Biochemist: The target is mini-ribonuclease 3 from Cyanophyceae: MTPQTHQTNYFDSEVEFFSVVGGLHNLPPLEQISPAGLAYIGDAVYELYVRLYYLLPQKNISDYHQLVVSEVRAENQAQQLEALLPNLTESELQIVKRGRNAATKRPRRLSAKIYQQATSLETLIGYLFLRDRDRLQSLLLSLQERQSSDNS

The starting minibinder is: MKVDEDDLYFKEKDYLKEILAFLIFNEMYIEQLKKGDYSKDELKELKKLYKIMAKYFKEEIRYYKKLLKEMRKELKKQQ

The two are predicted to dock like this:
């Protein structure tokens, strides 16, 4: 393998920038954060990931907003969780189960199943954000690859 | 426009989530700056990317603030 070091310096910095989030050092131990709390964190983290993914090339705000909204909506999240299930570890599956049981007040337009699955994906993302950022990045990249192939 | 209390509740949650995402992004940016070994050009590019992201977050947060204000006003009229 011949490295292309001059070409990768900028990209390596961007990947490290977006993949290393150490600013939450003062959070309580991960085991003390409720599944609902993890889902709230995961909702924000997933939104941030999607916004970063579509950041370049720069586009007008309306087009950017539509791309982000279509990716983060609960129906898409439910579909993405379902596609991830075969690749999750046993501990990750337990987190998904806890997130499913933490889903509470549900929007009227969503079925209970879709809402529970979306909440479970968010719980998993929040958990990995706090526990294993490399694993989180790997899972999020696999979702992006699947999304591209499913949008045919 | 007819406004529902549940719809308002979920839009308020979306607003708070946008604020949390922006806070996490700002903390990520500060942590990245603390790593420290950027050339002048790399720092300029990092700041440019921050400005683009922050602009998008600020527009979304401004949108939610306006939407929530209108929804609360309309809900009071319906009572």
């Amino acid at each position: 393998m011949t490295p292309q070091t001059h070409q990768t310096n900028y990209f390596d910095s961007e990947v490290e920038f977006f993949s290393v989030v150490g600013g939450l050092h003062n959070l309580p131990p991960l085991e003390q954060i409720s599944p609902a709390g993890l889902a709230y964190i995961g909702d924000a983290v997933y939104e941030l990931y999607v916004r970063l993914y579509y950041l370049l090339p720069q586009k007008n705000i309306s087009d950017y907003h539509q791309l982000v909204v279509s990716e983060v909506r609960a129906e898409n999240q439910a579909q993405q969780l379902e596609a991830l299930l075969p690749n999750l570890t046993e501990s990750e599956l337990q987190i998904v189960k806890r997130g499913r049981n933490a889903a509470t007040k549900r929007p009227r337009r969503l079925s209970a199943k879709i809402y529970q699955q979306a909440t479970s994906l968010e719980t998993l993302i929040g958990y990995l954000f706090l526990r294993d950022r490399d694993r989180l990045q790997s899972l999020l990249l696999s979702l992006q690859e699947r999304q591209s192939s499913d949008n045919s | 426009m007819k406004v529902d209390e549940d719809d308002l509740y979920f839009k308020e949650k979306d607003y708070l989530k946008e604020i949390l995402a922006f806070l996490i992004f700002n903390e990520m940016y500060i942590e990245q700056l603390k790593k420290g070994d950027y050339s002048k050009d790399e720092l300029k590019e990092l700041k440019k990317l921050y400005k683009i992201m922050a602009k998008y977050f600020k527009e979304e947060i401004r949108y939610y603030k306006k939407l929530l204000k209108e929804m609360r006003k309309e809900l009071k009229k319906q009572q």

What does the site look like?

Structural biologist: The binder's first helix lies along target Tyr40, Ala44, Glu47 and Leu48, with its N-terminal end beside a basic target loop, Lys105 to Arg108. Its second helix covers target Arg51, Leu55 and Tyr64. All structures and binding outcomes here are predictions from modelled interfaces, not measurements.

Biochemist: Binder Ala21 rests on target Ala44, and binder Glu60 grazes target Arg51 and His65. Does Ala21Met + Glu60Tyr reduce affinity?

Structural biologist: Yes, the predicted drop is large. No reliable pose emerges. Added bulk or lost charge could be responsible, so the starting design remains our reference.

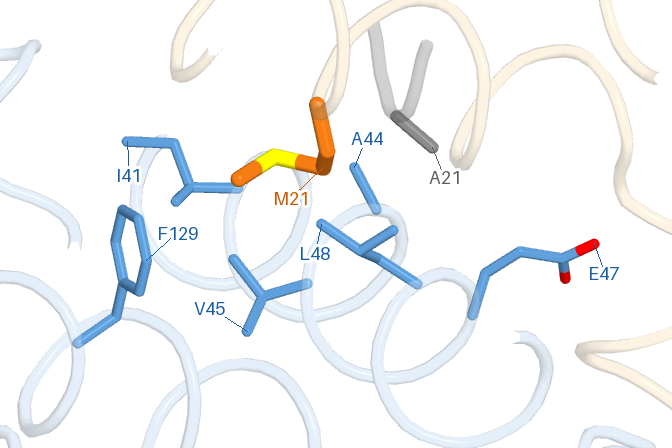
Ala21Met overlaid on the reference pose near target Ala44 and Leu48, with the old side chain gray, the new orange and target residues blue. In every panel, a dashed line is a polar contact in that particular model; some don't hold up in repeat predictions, and the text doesn't count them.

Biochemist: Binder Leu16 makes a backbone hydrogen bond with target Tyr40, while binder Lys17 lies across target Asp43 and Ala44 and salt-bridges Glu47. Suppose we introduce Leu16Tyr + Lys17Tyr?

Structural biologist: Binding would probably weaken greatly. The model cannot place this candidate confidently. Removing a positive charge from that acidic patch is a plausible cause.

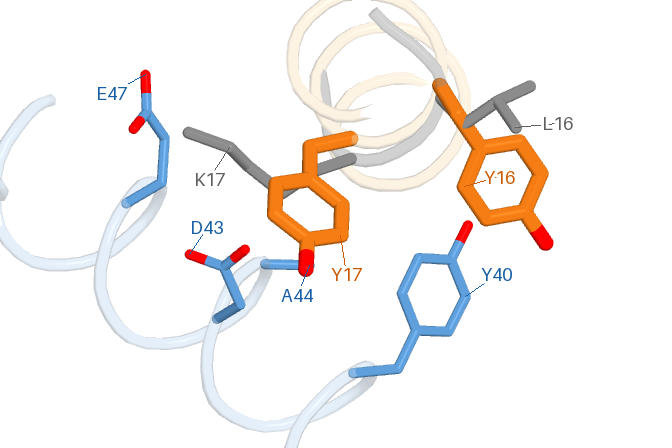
Leu16Tyr + Lys17Tyr overlaid on the reference pose, by target Tyr40, Asp43 and Glu47.

Biochemist: Binder Ile24 contacts target Leu48 and Phe129, and Glu27 has no stable partner. How does binding shift with Ile24Tyr + Glu27Tyr?

Structural biologist: Sharply downward, in the prediction, with no dependable pose. Tyrosine may be too large or polar for that hydrophobic spot, though either swap could be responsible.

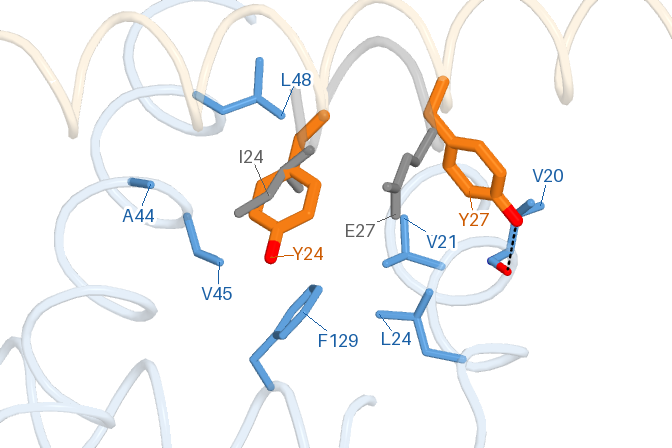
Ile24Tyr + Glu27Tyr near target Leu24, Leu48 and Phe129.

Biochemist: What would you expect from Ala21Tyr + Ile24Leu, at the positions facing target Ala44 and Leu48?

Structural biologist: Expect roughly unchanged binding. The pose moves, with binder Tyr21 hydrogen-bonding to target Asp43 and binder Leu24 touching target Ala44, Val45 and Leu48. Binder Lys17 loses its bridge to target Glu47, so gains may cancel losses. The reference stays.

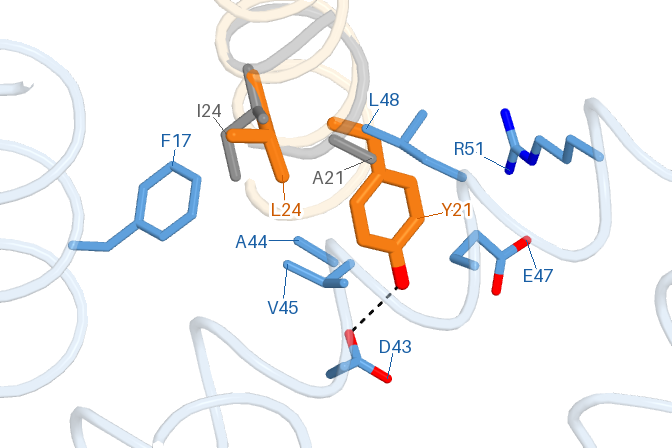
Ala21Tyr + Ile24Leu among target Asp43, Ala44, Val45 and Leu48.

Biochemist: Binder Leu20 sits against target Tyr40 and Ala44, and binder Met28 brushes target Leu48. Does Leu20Met + Met28Lys raise, lower or preserve binding?

Structural biologist: It lowers predicted binding severely and leaves the pose uncertain. I suspect the charge introduced beside a hydrophobic surface, but that swap isn't isolated.

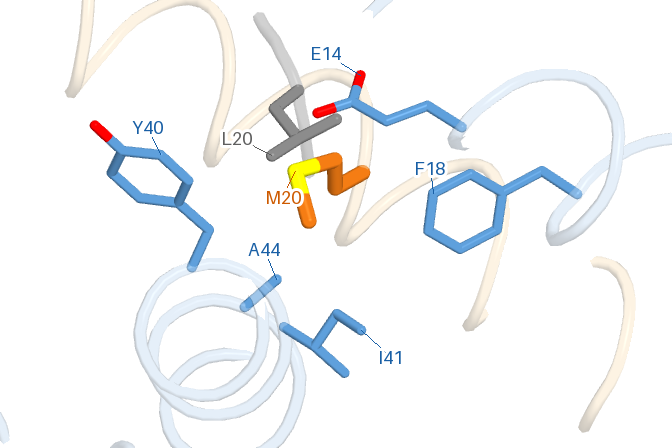
Leu20Met beside target Tyr40, Ile41 and Ala44.

Biochemist: Binder Gln32 makes no lasting contact, and Glu60 only skims target Arg51 and His65. Is the interaction likely to be reinforced by Gln32Ala + Glu60Ser?

Structural biologist: No, likely badly undermined, with no trustworthy pose. Both candidates replacing Glu60 fare poorly, hinting that its charge matters near target Arg51, although each carries another swap.

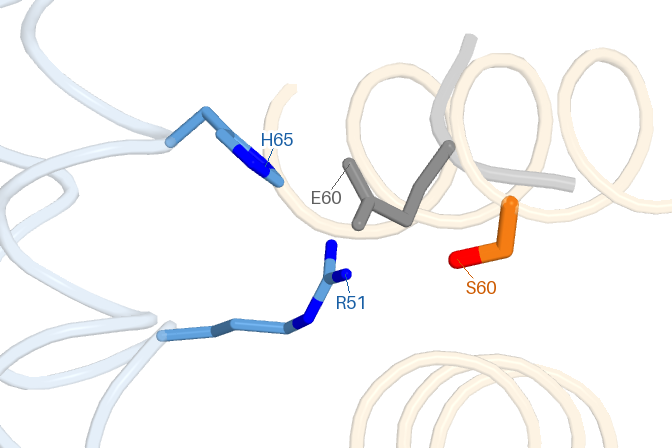
Glu60Ser overlaid on the reference pose, near target Arg51 and His65.

Biochemist: Binder Phe10 lies on target Lys105, Arg106 and Pro107, while Glu27 lacks a partner. Does Phe10Leu + Glu27Asp reduce affinity?

Structural biologist: Yes, heavily, the model predicts, and it finds no convincing pose. A flat ring may suit that loop better than leucine, or aspartate may destabilize the binder's helix.

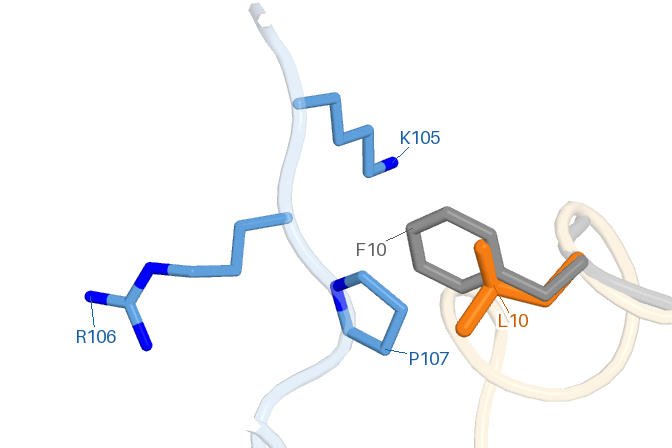
Phe10Leu overlaid on the reference pose, against target Lys105, Arg106 and Pro107.

Biochemist: Suppose Gln32Met goes in alone, at that first-helix position without steady contact. What happens?

Structural biologist: Binding would likely improve, making this the new reference. Met32 finds no partner either, but the pose shifts: binder Lys17 gains a salt bridge to target Asp43, and binder Glu27 meets target Leu24. The effect appears indirect.

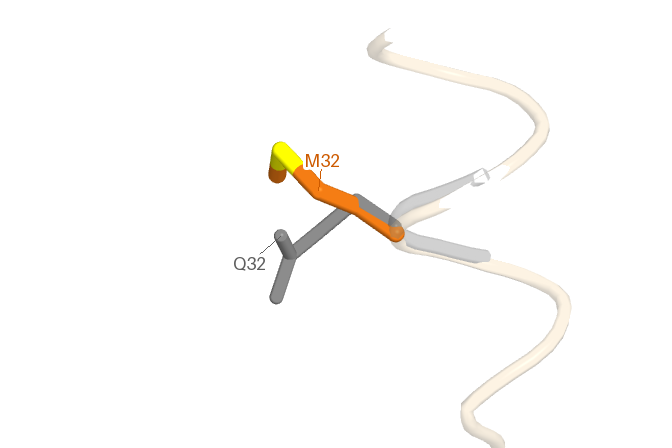
Gln32Met, with the old binder overlaid on the new pose and no target residue close enough to draw.

Biochemist: Binder Lys65, in the second helix, has no consistent target contact. How does Lys65Leu shift binding?

Structural biologist: Predicted binding shifts downward, so we keep the reference. Leu65 makes no stable contact, but the binder moves and loses what Lys17 and Glu27 just gained, which may explain the decline.

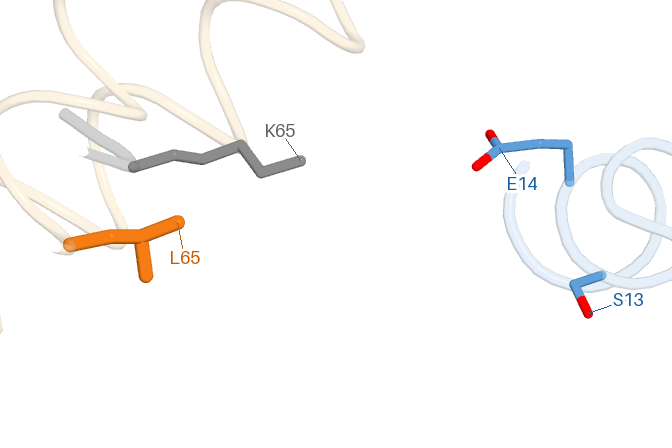
Lys65Leu near target Ser13 and Glu14.

Biochemist: And what would you expect from Val3Ile, in the binder's N-terminal loop, where valine has no regular partner?

Structural biologist: Expect about the same binding, with no change of reference. Ile3 is equally unengaged. The pose shifts and binder Glu27 leaves target Leu24, suggesting that contact is dispensable.

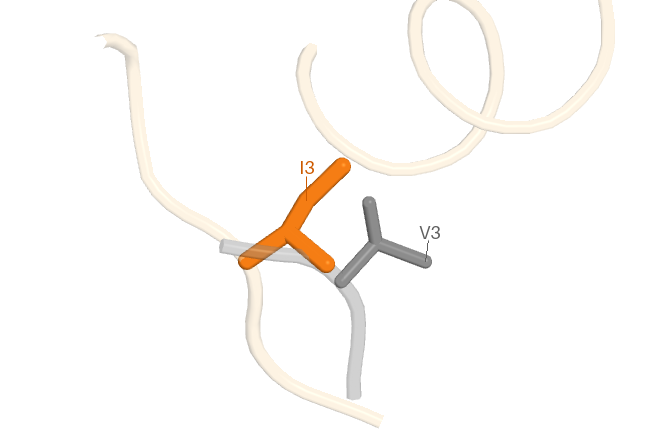
Val3Ile, with no target residue close enough to draw.

Biochemist: Binder Leu16 packs against target Tyr40, with that backbone hydrogen bond. Binder Glu18 bridges to target Arg51 but sits close to Glu47. Does Leu16Met + Glu18Gln raise, lower or preserve binding?

Structural biologist: It raises predicted binding and becomes the reference. Met16 hardly reaches target Tyr40, while Gln18 hydrogen-bonds to target Glu47 and Arg51, and binder Lys17 packs against that glutamate. A neutral amide can partner either charge without repulsion, a likely explanation, though the swaps come together.

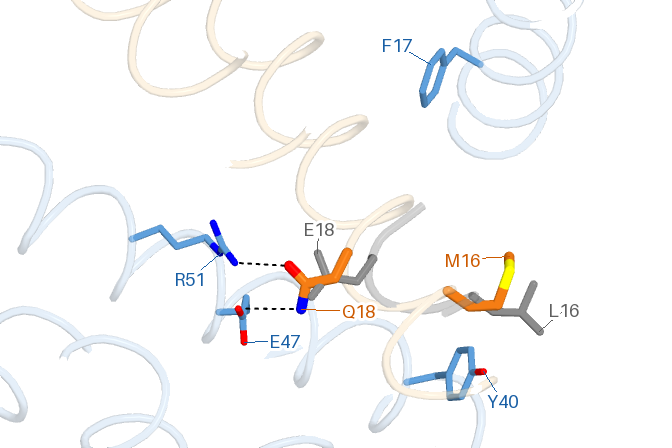
Leu16Met + Glu18Gln with target Tyr40, Glu47 and Arg51.

Biochemist: Binder Asp6 pairs with target Lys105 and Arg108, and binder Lys17 with target Asp43 and Glu47. Is Asp6Glu + Lys17Arg likely to reinforce the interaction?

Structural biologist: No, it is likely left as is, and we don't adopt it. Arg17 keeps the same bridges. Glu6 gives up target Lys105 but retains Arg108 and hydrogen-bonds to its backbone. Charge seems to matter more here than exact shape.

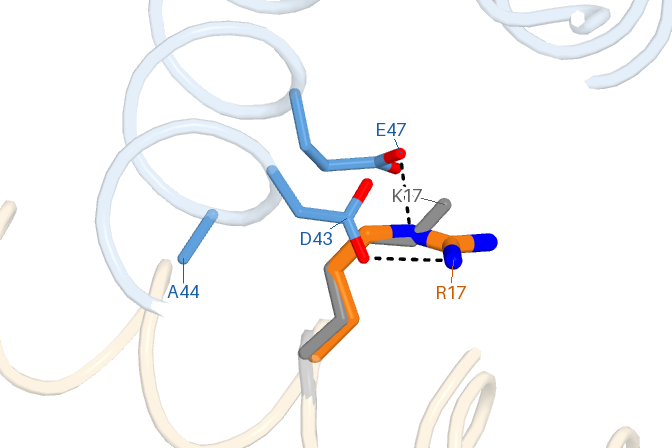
Lys17Arg facing target Asp43, Ala44 and Glu47.

Biochemist: Binder Leu20 and Ala21 both touch target Ala44. Does Leu20Phe + Ala21Glu reduce affinity?

Structural biologist: Yes, predicted affinity falls. Phe20 reaches further, to target Leu24, Tyr40 and Ile41. Glu21 bridges to target Arg51 but puts negative charge back beside Glu47. The pose shifts, and binder Leu49 loses target Leu56. Repulsion or crowding may outweigh the new contacts.

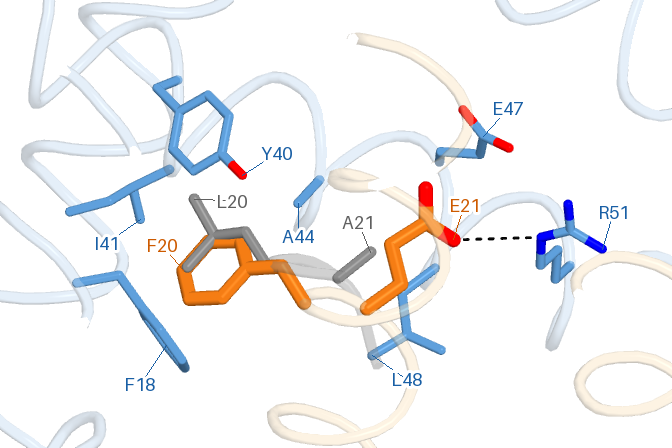
Leu20Phe + Ala21Glu near target Tyr40, Ala44, Glu47 and Arg51.

Biochemist: Suppose we introduce Ala21Arg + Phe25Tyr, where the binder's alanine meets target Ala44 and its phenylalanine meets target Leu48?

Structural biologist: Binding would probably weaken a great deal. Arg21 bridges to target Glu47, and Tyr25 touches target Leu48 and Leu52. But the binder moves, and its Lys17 and Gln18 both lose that glutamate. Arginine may be displacing better partners, or the hydroxyl may suit those leucines poorly.

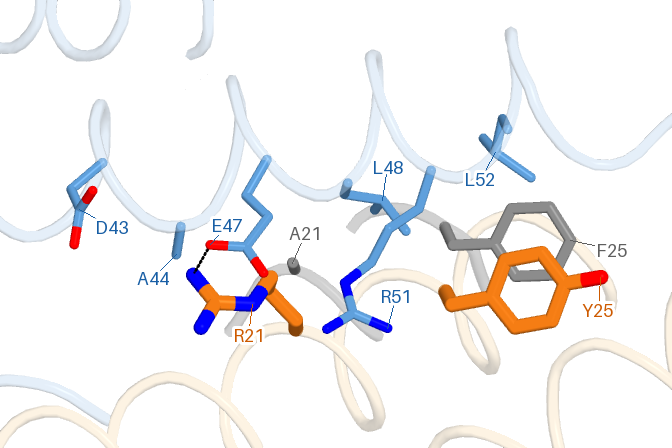
Ala21Arg + Phe25Tyr near target Glu47, Leu48 and Leu52.

Biochemist: Binder Val3 has no steady contact, and Met28 just grazes target Leu48. How does binding shift with Val3Ala + Met28Leu?

Structural biologist: Upward, by prediction, giving a new reference. Ala3 stays unengaged, while Leu28 settles against target Phe129. That hydrophobic contact is the likelier contributor, though neither swap appears alone.

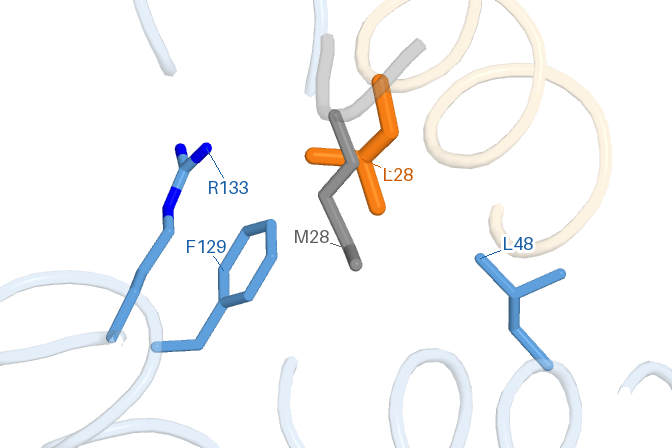
Met28Leu near target Leu48, Phe129 and Arg133.

Biochemist: Binder Asp4 now only brushes target Arg108. What would you expect from Asp4Ser?

Structural biologist: Expect little change in binding, so the reference stands. Ser4 has no stable contact, and binder Asp6 presumably provides enough charge for that loop.

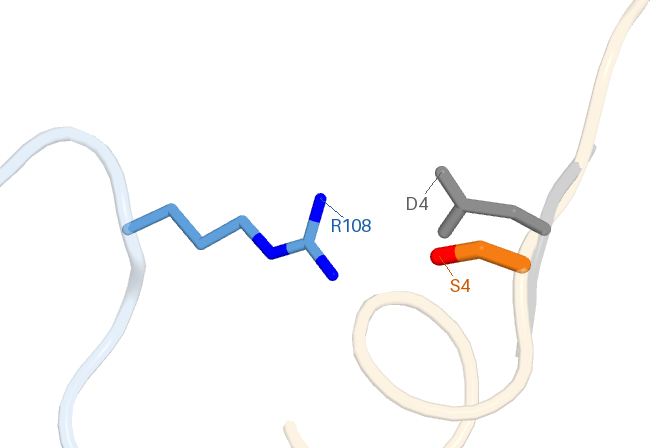
Asp4Ser near target Arg108.

Biochemist: Which design comes out best overall?

Structural biologist: The one carrying Val3Ala + Leu16Met + Glu18Gln + Met28Leu + Gln32Met. Its modelled interface is confident, and it is predicted to bind far better than the start: MKADEDDLYFKEKDYMKQILAFLIFNELYIEMLKKGDYSKDELKELKKLYKIMAKYFKEEIRYYKKLLKEMRKELKKQQ

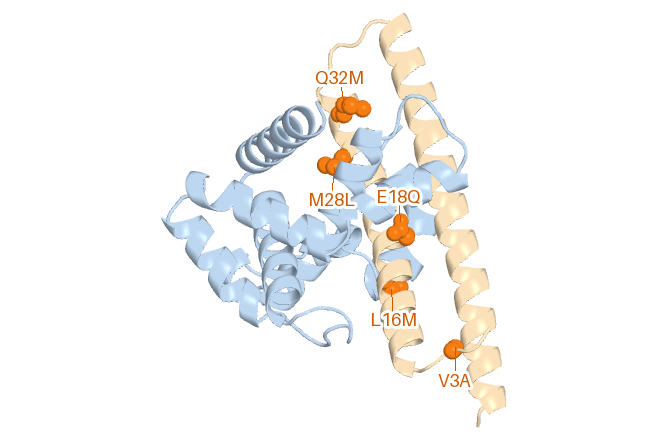
The final complex, with the target pale blue, the binder pale orange and side chains differing from the start as orange spheres.

Biochemist: So what does this target want?

Structural biologist: The predictions favor a hydrophobic core with well-matched polar edges. Binder Leu20, Ala21, Ile24, Phe25 and Leu28 cover target Tyr40, Ala44, Leu48 and Phe129. In the binder's second helix, Leu49, Ile52, Met53, Tyr56 and Phe57 cover the surface around target Arg51, Leu55 and Tyr64, though no swap probes them.

At the edges, the models favor a positive binder residue 17 for target Asp43 and Glu47, and a neutral amide at 18 between target Glu47 and Arg51. They also retain an acid at binder position 6 and a ring at 10 for the basic loop, with binder Glu31 meeting target Arg133 and binder Glu60 meeting target Arg51 and His65.

The predictions argue against charge at binder positions 21 or 28, tyrosine at 17 or 24, and replacing Phe10 or Glu60, although all that evidence comes from paired swaps. Tyrosine at 21 is tolerated alongside Ile24Leu, so size alone is no rule there. Positions without steady contact deserve attention too, since the models favor methionine over glutamine at binder position 32 and lysine over leucine at 65.